# Substitutions in a minibinder against a blue copper domain protein

The target is a blue (type 1) copper domain-containing protein from Bacillota.

Target sequence: MAESPKNSALDEENTQGSQDPPDWSRRQFLFSVGAVTVAGLIGTFGGSTIARAMREVFGSQVETGNIPLYALDYYYIPNYMTWQVGDRITIAFRNRSQSHPGKYHEWVVGRHVNTENTVFGVETQDGFAEDFFDGVHVTLSNPRDVNNFVPNKAIVTYEGPKSLYNIADGGNFSPTLNPGGAVDITFTVPDKPGLWNYGCFVQHYEHYRMGMRGTINIVRA

Starting binder sequence: KQAQINRLLEQFVDSLQKVKATRKRMAEAGPGGPHAEEDAAALARNLQRVQELVQQMLELRRQ

This is the structural model for those sequences.
């Protein structure tokens, strides 16, 4: 293979039409690695500049152990991870929304985003047809301000009172957090190698359509 | 090394959120607002911090 396995789907989010503020600073900042550039101060902190930086930082090495995952408005940090089959990992999922009003955010992991044909073409729908956590043993712990949790076909152990997780039915495996919320998600990486996606489908799937998504590359030892 | 990356990533998120907050305040106030110089300085500092944090994380990955 001559090509990198990295898809550039995260670069599909368009920052066109940015509004330039008054001339602010003559300082110019350059990232020395990859194509990351900070020269366009206002319009570049959507998905694409951050995605390239995160791909450079997280794309070449396996993440293991305790892995923070921040949901912001409207993107994840990191938005790329590499996991190794058999590793025990904890995703420390945190919603850092600071909008007014604050935004709920969820973390759904899968492949083949659901779509429907409409008169305007193919439109994104809720979640993924293939759920990564199907059949996976998952421990949830350290809940704070969990809006809801859907276990789907995962086999879930809840630390502490189950009521703190606001367990619901329907849809993919998905923790959803209120602003400032948190939950830790612990599992052994299953033997499901290849590229997987994650996304937030809050607000009638608008967060996903705006580019609130990420990629996981799962490798075997 | 994972603990170090995790700390740097949290600082990166903090700095990004400061950038976003400053940009929003500048947009709402418009050109010539009462805090324009302070906001421009804060934006520059936080963007420089973002760049430094990316460099630090990349350096850690090269080890």
């Amino acid at each position: 293979m001559a090509e990198s396995p990295k898809n550039s789907a995260l670069d599909e989010e368009n920052t066109q039409g940015s509004q330039d503020p008054p001339d602010w600073s003559r300082r110019q900042f350059l990232f020395s690695v990859g194509a990351v550039t900070v020269a366009g101060l206002i319009g570049t902190f959507g998905g694409s500049t951050i995605a390239r930086a995160m791909r450079e930082v997280f794309g070449s090495q396996v993440e293991t152990g305790n892995i923070p995952l921040y949901a912001l408005d409207y993107y994840y940090i990191p938005n790329y991870m590499t996991w190794q089959v058999g590793d025990r990992i904890t995703i420390a999922f945190r919603n850092r929304s600071q909008s007014h009003p604050g935004k709920y955010h969820e973390w759904v992991v899968g492949r083949h985003v659901n779509t429907e044909n409409t008169v305007f073409g193919v439109e994104t729908q809720d979640g993924f047809a293939e759920d990564f956590f199907d059949g996976v043993h998952v421990t949830l712990s350290n809940p704070r301000d969990v809006n809801n949790f859907v276990p789907n076909k995962a086999i879930v152990t809840y630390e502490g009172p189950k009521s703190l997780y606001n367990i619901a039915d329907g849809g993919n495996f998905s923790p959803t957090l209120n602003p400032g919320g948190a939950v830790d998600i612990t599992f052994t990486v299953p033997d499901k190698p290849g590229l997987w996606n994650y996304g937030c489908f809050v607000q009638h799937y608008e967060h996903y359509r705006m580019g609130m998504r990420g990629t996981i590359n799962i490798v075997r030892a | 090394k994972q603990a170090q990356i995790n700390r740097l990533l949290e600082q990166f998120v903090d700095s990004l959120q400061k950038v976003k907050a400053t940009r929003k305040r500048m947009a709402e106030a418009g050109p010539g607002g009462p805090h324009a110089e302070e906001d421009a300085a804060a934006l520059a500092r936080n963007l420089q911090r973002v760049q430094e944090l990316v460099q630090q994380m990349l350096e850690l990955r090269r080890q």

All structures and binding effects described here are computer predictions, not measurements.

## Step 1: Q17L

What happens when Q17, in the binder's first helix, becomes leucine?

Result: Q17L is predicted to improve binding over the starting design. The glutamine rests against target L72 and Q98 and hydrogen bonds to the side chain and backbone of R96. Leucine gives up those bonds and, in a shifted pose, packs against all three residues. The nonpolar parts of their side chains may favor a hydrophobic partner. This variant becomes the reference, the best design so far, on which substitutions are made and judged.

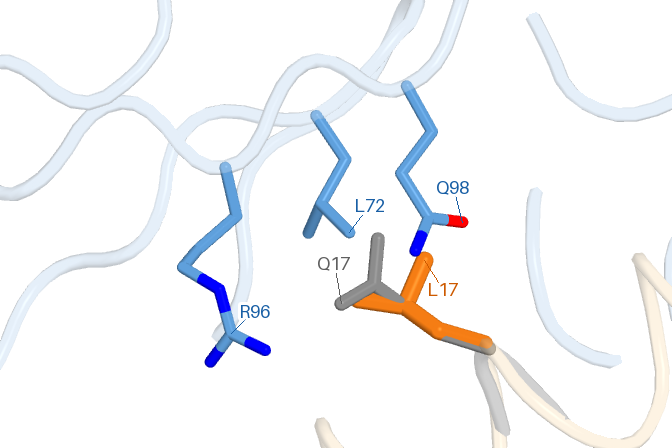
Q17L near target L72, R96 and Q98, with the old binder laid onto the new pose, the old side chain gray, the new one orange and target residues blue. The close-ups each come from a single predicted structure, whose polar contacts are dashed; some don't hold up in repeat predictions, and the text doesn't count them.

## Step 2: L17K and A44K

How does the binder fare with lysines at both position 17 and position 44, in helix 2?

Result: The pair is predicted to be severely damaging. In the reference, L17 lies against target L72, R96 and Q98, while A44 has no stable target contact. The variant cannot be placed reliably on the target. A positive charge beside target R96 is a plausible cause, although neither substitution is tested alone. Both are dropped.

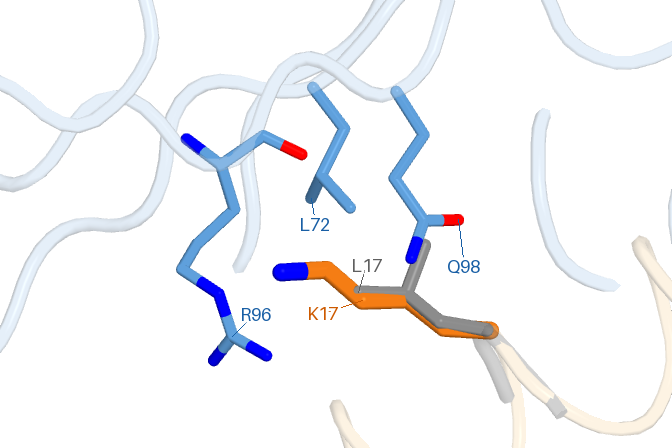
L17K overlaid on the earlier pose, beside target L72, R96 and Q98.

## Step 3: V54H

What does histidine do in place of the binder's V54, in helix 2?

Result: V54H is predicted to be advantageous and joins the reference. Valine only grazes target A53 and V57. With histidine the pose shifts, and the side chain packs against target A53 and hydrogen bonds to both the A53 backbone and E56. Its greater reach and ring nitrogens probably let it use polar partners that valine cannot.

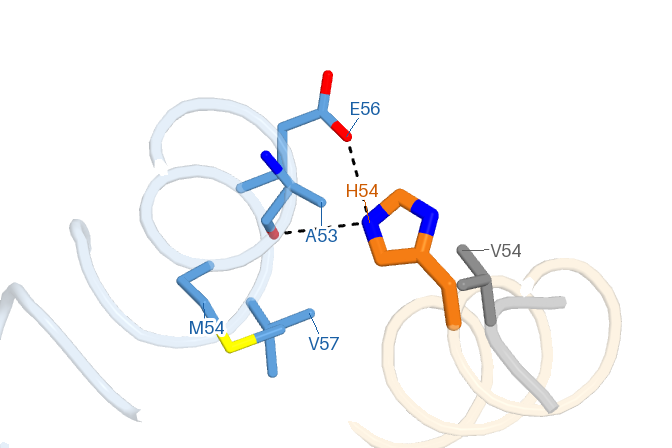
V54H with target A53, M54, E56 and V57.

## Step 4: R23K

Does it matter whether binder position 23, in helix 1, holds arginine or lysine?

Result: R23K is predicted to be tolerated, with no clear gain. Arginine brushes target F45, whereas lysine keeps the charge but finds no lasting partner. The pose moves, and binder L47 picks up target I42. The arginine's light contact seems to contribute little. The reference keeps R23.

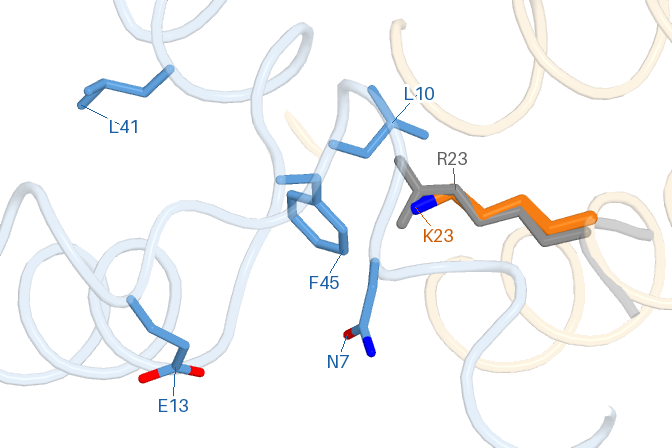
R23K with target N7, L10, E13, L41 and F45.

## Step 5: A40W

What follows when the binder's A40, in helix 2, becomes tryptophan?

Result: A40W is predicted to impair binding sharply, so alanine stays. The alanine makes only glancing contact with target V33, and the tryptophan variant has no dependable bound pose. There may be too little room for the large indole ring, since a faint contact need not mean an empty pocket.

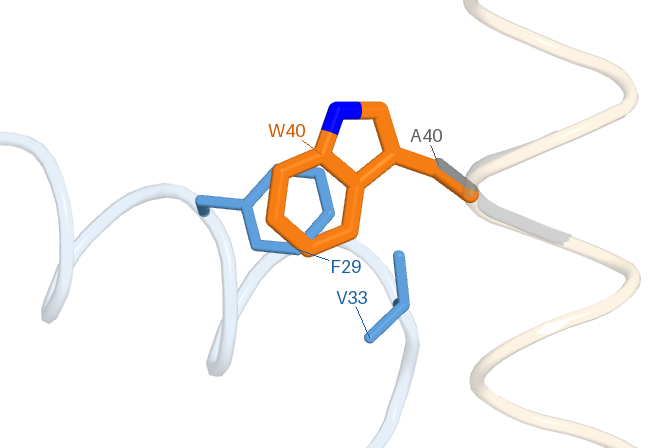
A40W overlaid on the earlier pose, near target F29 and V33.

## Step 6: E52Q

What is the effect of removing a negative charge from the binder's second helix with E52Q?

Result: Predicted binding is essentially unchanged, and E52 remains. The pose shifts, but neither glutamate nor glutamine holds a steady contact with the target, which probably explains why the charge matters so little.

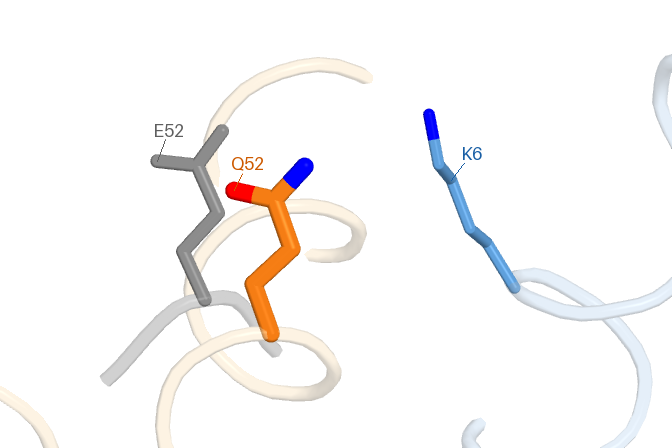
E52Q with target K6.

## Step 7: I5L and K20Y

How do two substitutions in the binder's first helix, I5L and K20Y, work together?

Result: Together they are predicted to improve binding, and both enter the reference. Position 5 packs against target F58 before and after. Binder K20 only skims target D73 and S99, whereas Y20 hydrogen bonds to target Y75 and the F45 backbone and leans on Q98.

As the pose shifts, binder K24 gains contact with target H100, binder L9 and V13 lose target I77, and binder L17 loses target L72. Tyrosine's rigid ring and hydroxyl offer a plausible explanation for the gain, but this step alone cannot separate the two substitutions.

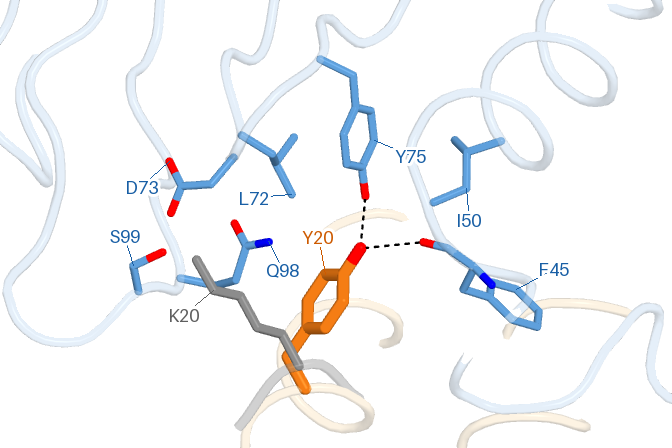
K20Y among target residues including F45, D73, Y75, Q98 and S99.

## Step 8: E10L

What happens when leucine replaces the binder's E10, in helix 1?

Result: E10L is predicted to be highly damaging and is not kept. Glutamate makes only marginal contact with target Y70, yet the leucine variant yields no trustworthy pose. That small contact does not explain so large an effect.

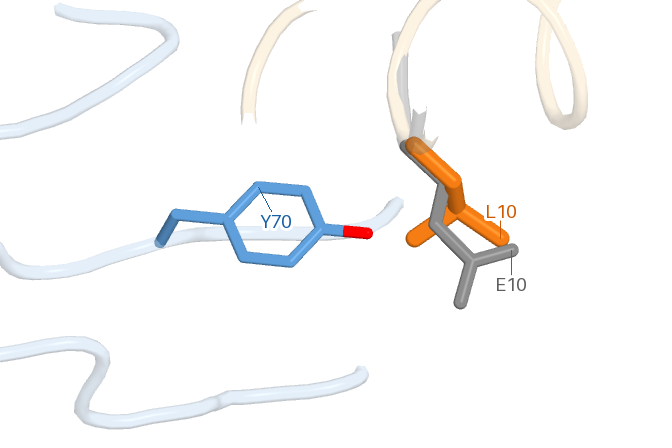
E10L overlaid on the earlier pose, next to target Y70.

## Step 9: A27I

How does the binder respond to a larger, branched side chain late in helix 1, with A27I?

Result: The substitution is predicted to be neutral, and the reference retains A27. Alanine touches target D11, while isoleucine, in an altered pose, has no consistent partner. The D11 contact therefore appears dispensable.

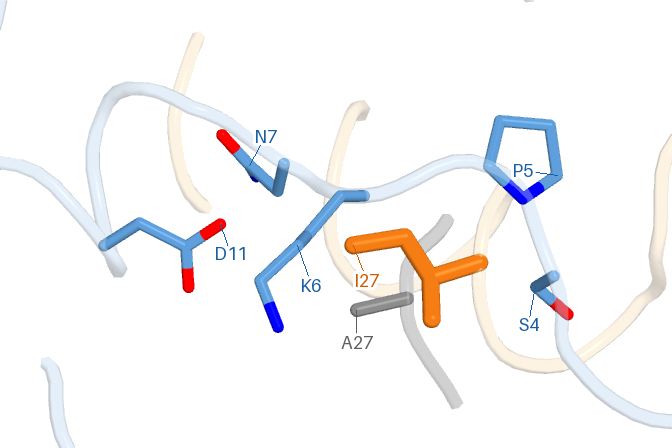
A27I with target S4, P5, K6, N7 and D11.

## Step 10: P31S

What comes of exchanging P31, in the loop between the binder's helices, for serine?

Result: P31S is predicted to be tolerated, without benefit, so P31 stays. Neither residue steadily engages the target. Serine allows more backbone freedom than proline, but the interface does not seem to depend on rigidity here.

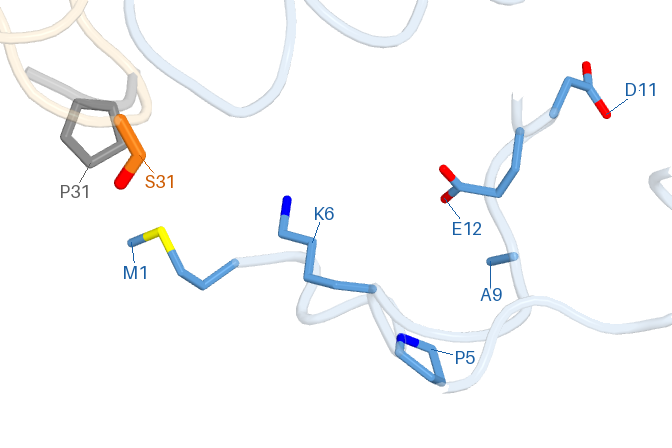
P31S with target residues including P5, K6, D11 and E12.

## Step 11: G32W

What if the binder's loop residue G32 becomes tryptophan?

Result: G32W leaves predicted binding about where it was and is not carried forward. Glycine lightly touches target K6, and tryptophan makes no sustained target contact. The pose adjusts so that binder L9 and V13 regain target I77. The ring is presumably accommodated because it can lie outside the interface.

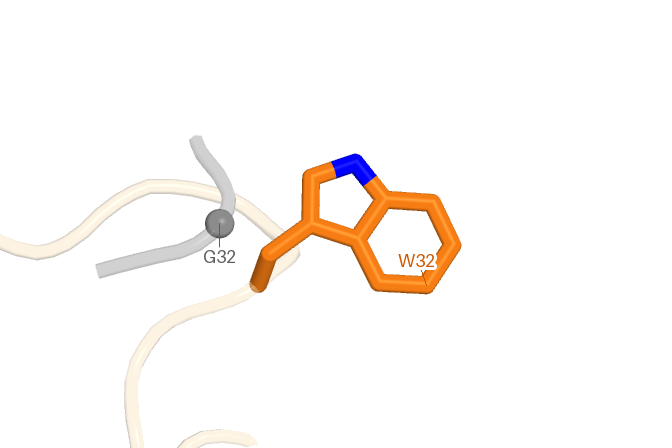
G32W, with no target residue close enough to be drawn.

## Step 12: L5I

What happens if binder position 5 returns to isoleucine while Y20 stays in place?

Result: L5I is predicted to make little difference, and the reference keeps L5. Both isomers pack against target F58, although the pose shifts and binder R61 loses its packing against target Q61. This also separates the pair from step 7. Because the predicted gain survives without L5, it can be assigned mainly to K20Y.

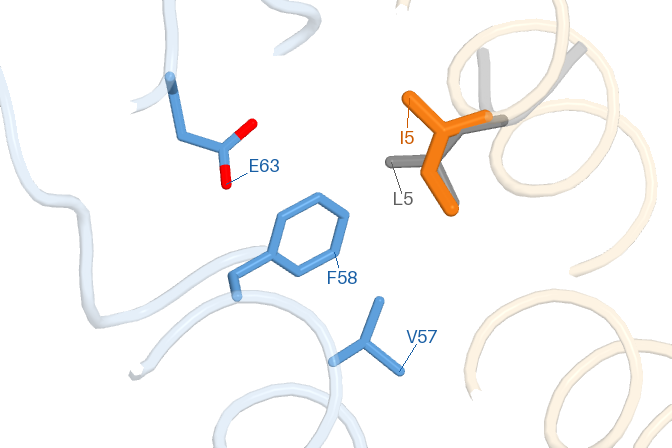
L5I with target V57, F58 and E63.

## Step 13: F12R

How does arginine compare with the binder's F12, in helix 1?

Result: F12R is predicted to impair binding severely, so F12 is retained. Phenylalanine sits against target M54, and with arginine no reliable complex emerges. The likely reason is that a charged group, costly to remove from water, replaces an aromatic ring on a hydrophobic surface.

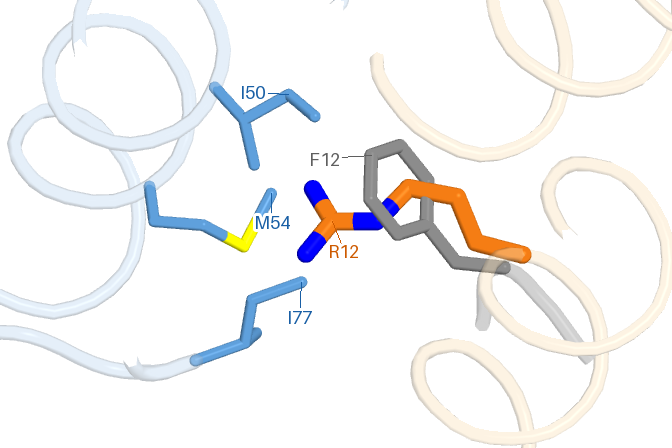
F12R overlaid on the earlier pose, near target I50, M54 and I77.

## Step 14: R23I

What does a nonpolar side chain do at binder position 23, with R23I?

Result: Isoleucine is predicted to be tolerated but no better, and is not adopted. In the current reference, R23 packs against target I42. Isoleucine contacts both target L41 and I42, and the shifted pose also brings binder L43 against target L41. Extra contacts evidently do not guarantee stronger predicted binding.

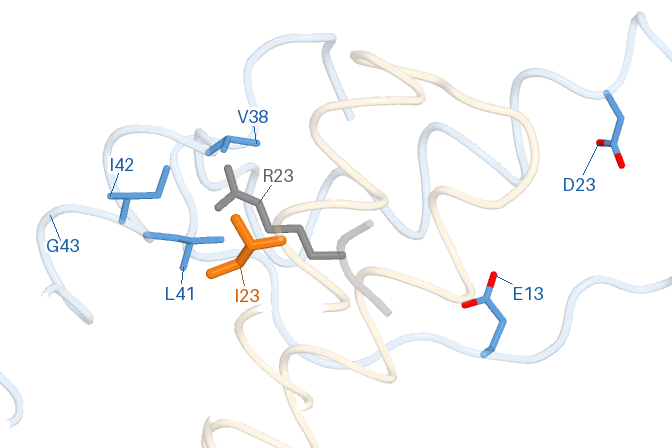
R23I with target residues including V38, L41, I42 and G43.

## Step 15: R23H

How does histidine fare in place of the binder's R23?

Result: R23H is predicted to be neutral, leaving the reference unchanged. Histidine preserves the contact with target I42, and binder L9 and V13 recover target I77 as the pose moves. With lysine, isoleucine and histidine each comparable to arginine, this position appears to have little chemical preference.

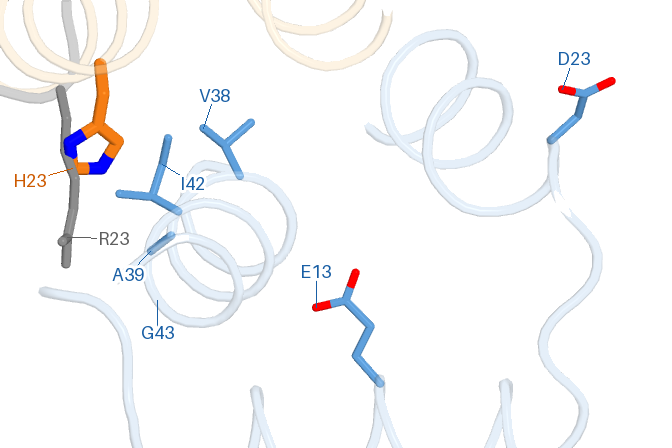
R23H with target residues including V38, A39, I42 and G43.

## Step 16: N6L and H54W

What is the combined effect of N6L in the binder's first helix and H54W in its second?

Result: The combination is predicted to be strongly damaging, and neither substitution is kept. In the reference, binder N6 hydrogen bonds to the backbone of target N66 and packs against P68, while binder H54 bonds to target E56 and the A53 backbone. The variant's placement is too uncertain to assign contacts. Leucine's side chain cannot hydrogen bond, and tryptophan is bulkier than histidine and lacks its acceptor nitrogen, so either or both could be responsible.

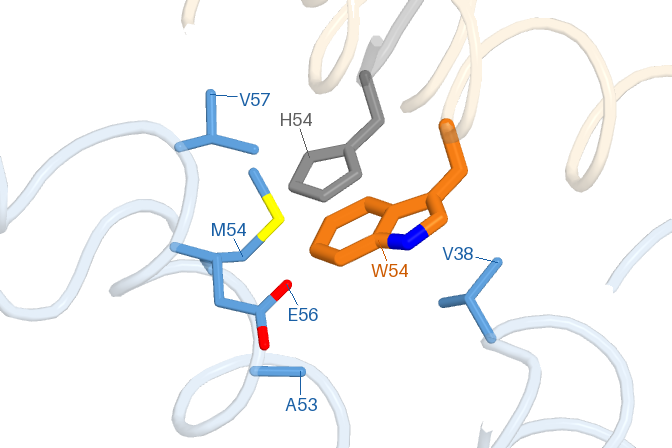
H54W with target V38, A53, M54, E56 and V57.

## Step 17: M57F

What happens when the binder's M57, in helix 2, becomes phenylalanine?

Result: M57F is predicted to impair binding greatly, and methionine stays. Both side chains contact target M54 and V57, but the pose changes: binder L58 loses target V57, while binder F12 gains target I77. These changes alone hardly account for the size of the loss. Flexible methionine may fit this surface in a way that a rigid ring cannot.

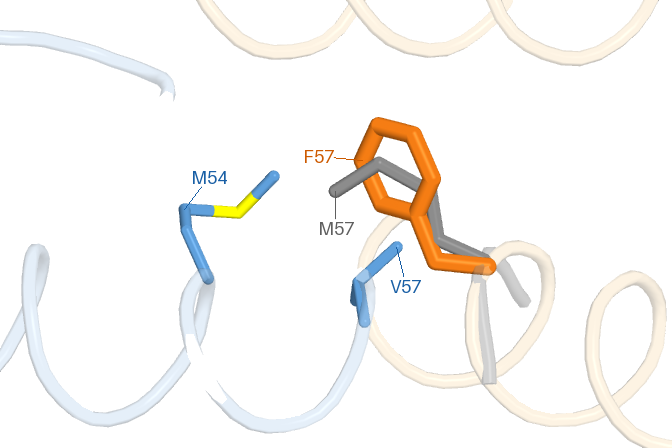
M57F with target M54 and V57.

## Step 18: K24L and Q51K

How does the binder fare when K24L removes a lysine from helix 1 and Q51K adds one to helix 2?

Result: The pair is predicted to be tolerated, with no net advantage, and is not carried forward. Binder K24 packs against target H100, which leucine only brushes. Binder Q51 grazes target T37 and A39, whereas lysine rests on target L10 and hydrogen bonds to N14. In the shifted pose, binder H54 also reaches target L10, and binder L9 and V13 regain target I77. Gains and losses may cancel, or each may be minor.

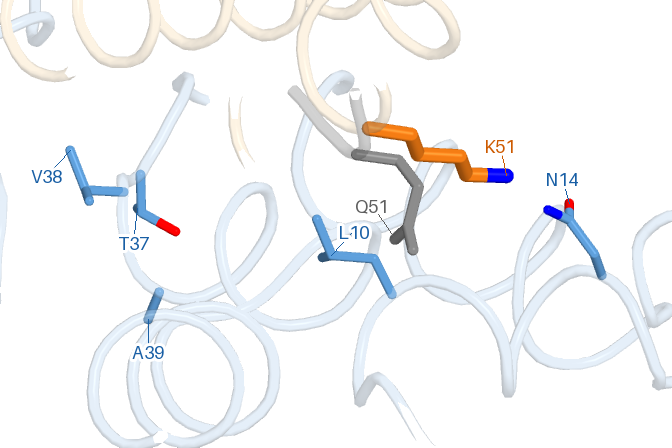
Q51K with target L10, N14, T37, V38 and A39.

## The design with I5L, Q17L, K20Y and V54H

The best design overall is the reference established in step 7. It is predicted to bind far better than the starting design, and its interface is modelled with confidence.

Final binder sequence: KQAQLNRLLEQFVDSLLKVYATRKRMAEAGPGGPHAEEDAAALARNLQRVQELHQQMLELRRQ

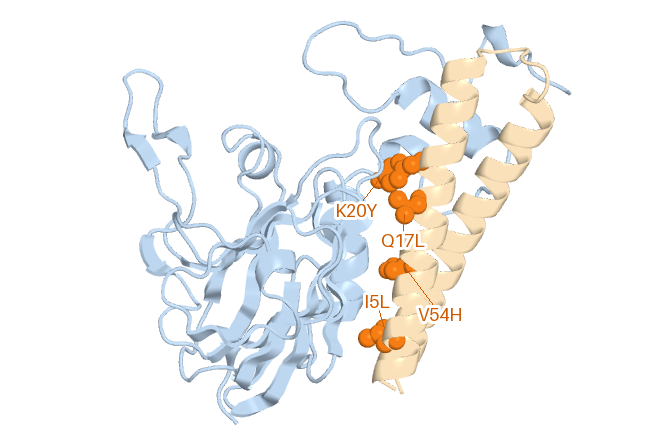
The whole final complex, with the target pale blue, the binder pale orange and the side chains that differ from the start as orange spheres.

## What this target wants from a binder

The predictions favor a hydrophobic face spread across both binder helices. On helix 1, leucine or isoleucine at position 5 meets target F58, L9 covers target F58, P68 and Y70, and F12 meets target M54. Binder V13 lies against target Y70 and R96, L16 against target F45 and I50, and L17, preferred over glutamine, against target R96. On helix 2, L47 meets target F45, a flexible M57 fits target M54 and V57, and L58 rests on target E56 and V57.

Around this face, they favor side chains that both pack and hydrogen bond. The best supported are binder Y20, reaching target Y75 and the F45 backbone, and binder H54, reaching target E56 and the A53 backbone. Binder N6 bonds to the target's N66 backbone, and binder D14 and R61 form salt bridges with target R96 and E63, respectively, although no step isolates their contributions.

The predictions argue against arginine at binder position 12, tryptophan at 40, phenylalanine at 57 and, for unclear reasons, leucine at 10. They also disfavor L17K with A44K and N6L with H54W, each judged only as a pair. Positions 23, 27, 31, 32 and 52, and 24 and 51 together, accept the substitutions tried but offer no predicted gain.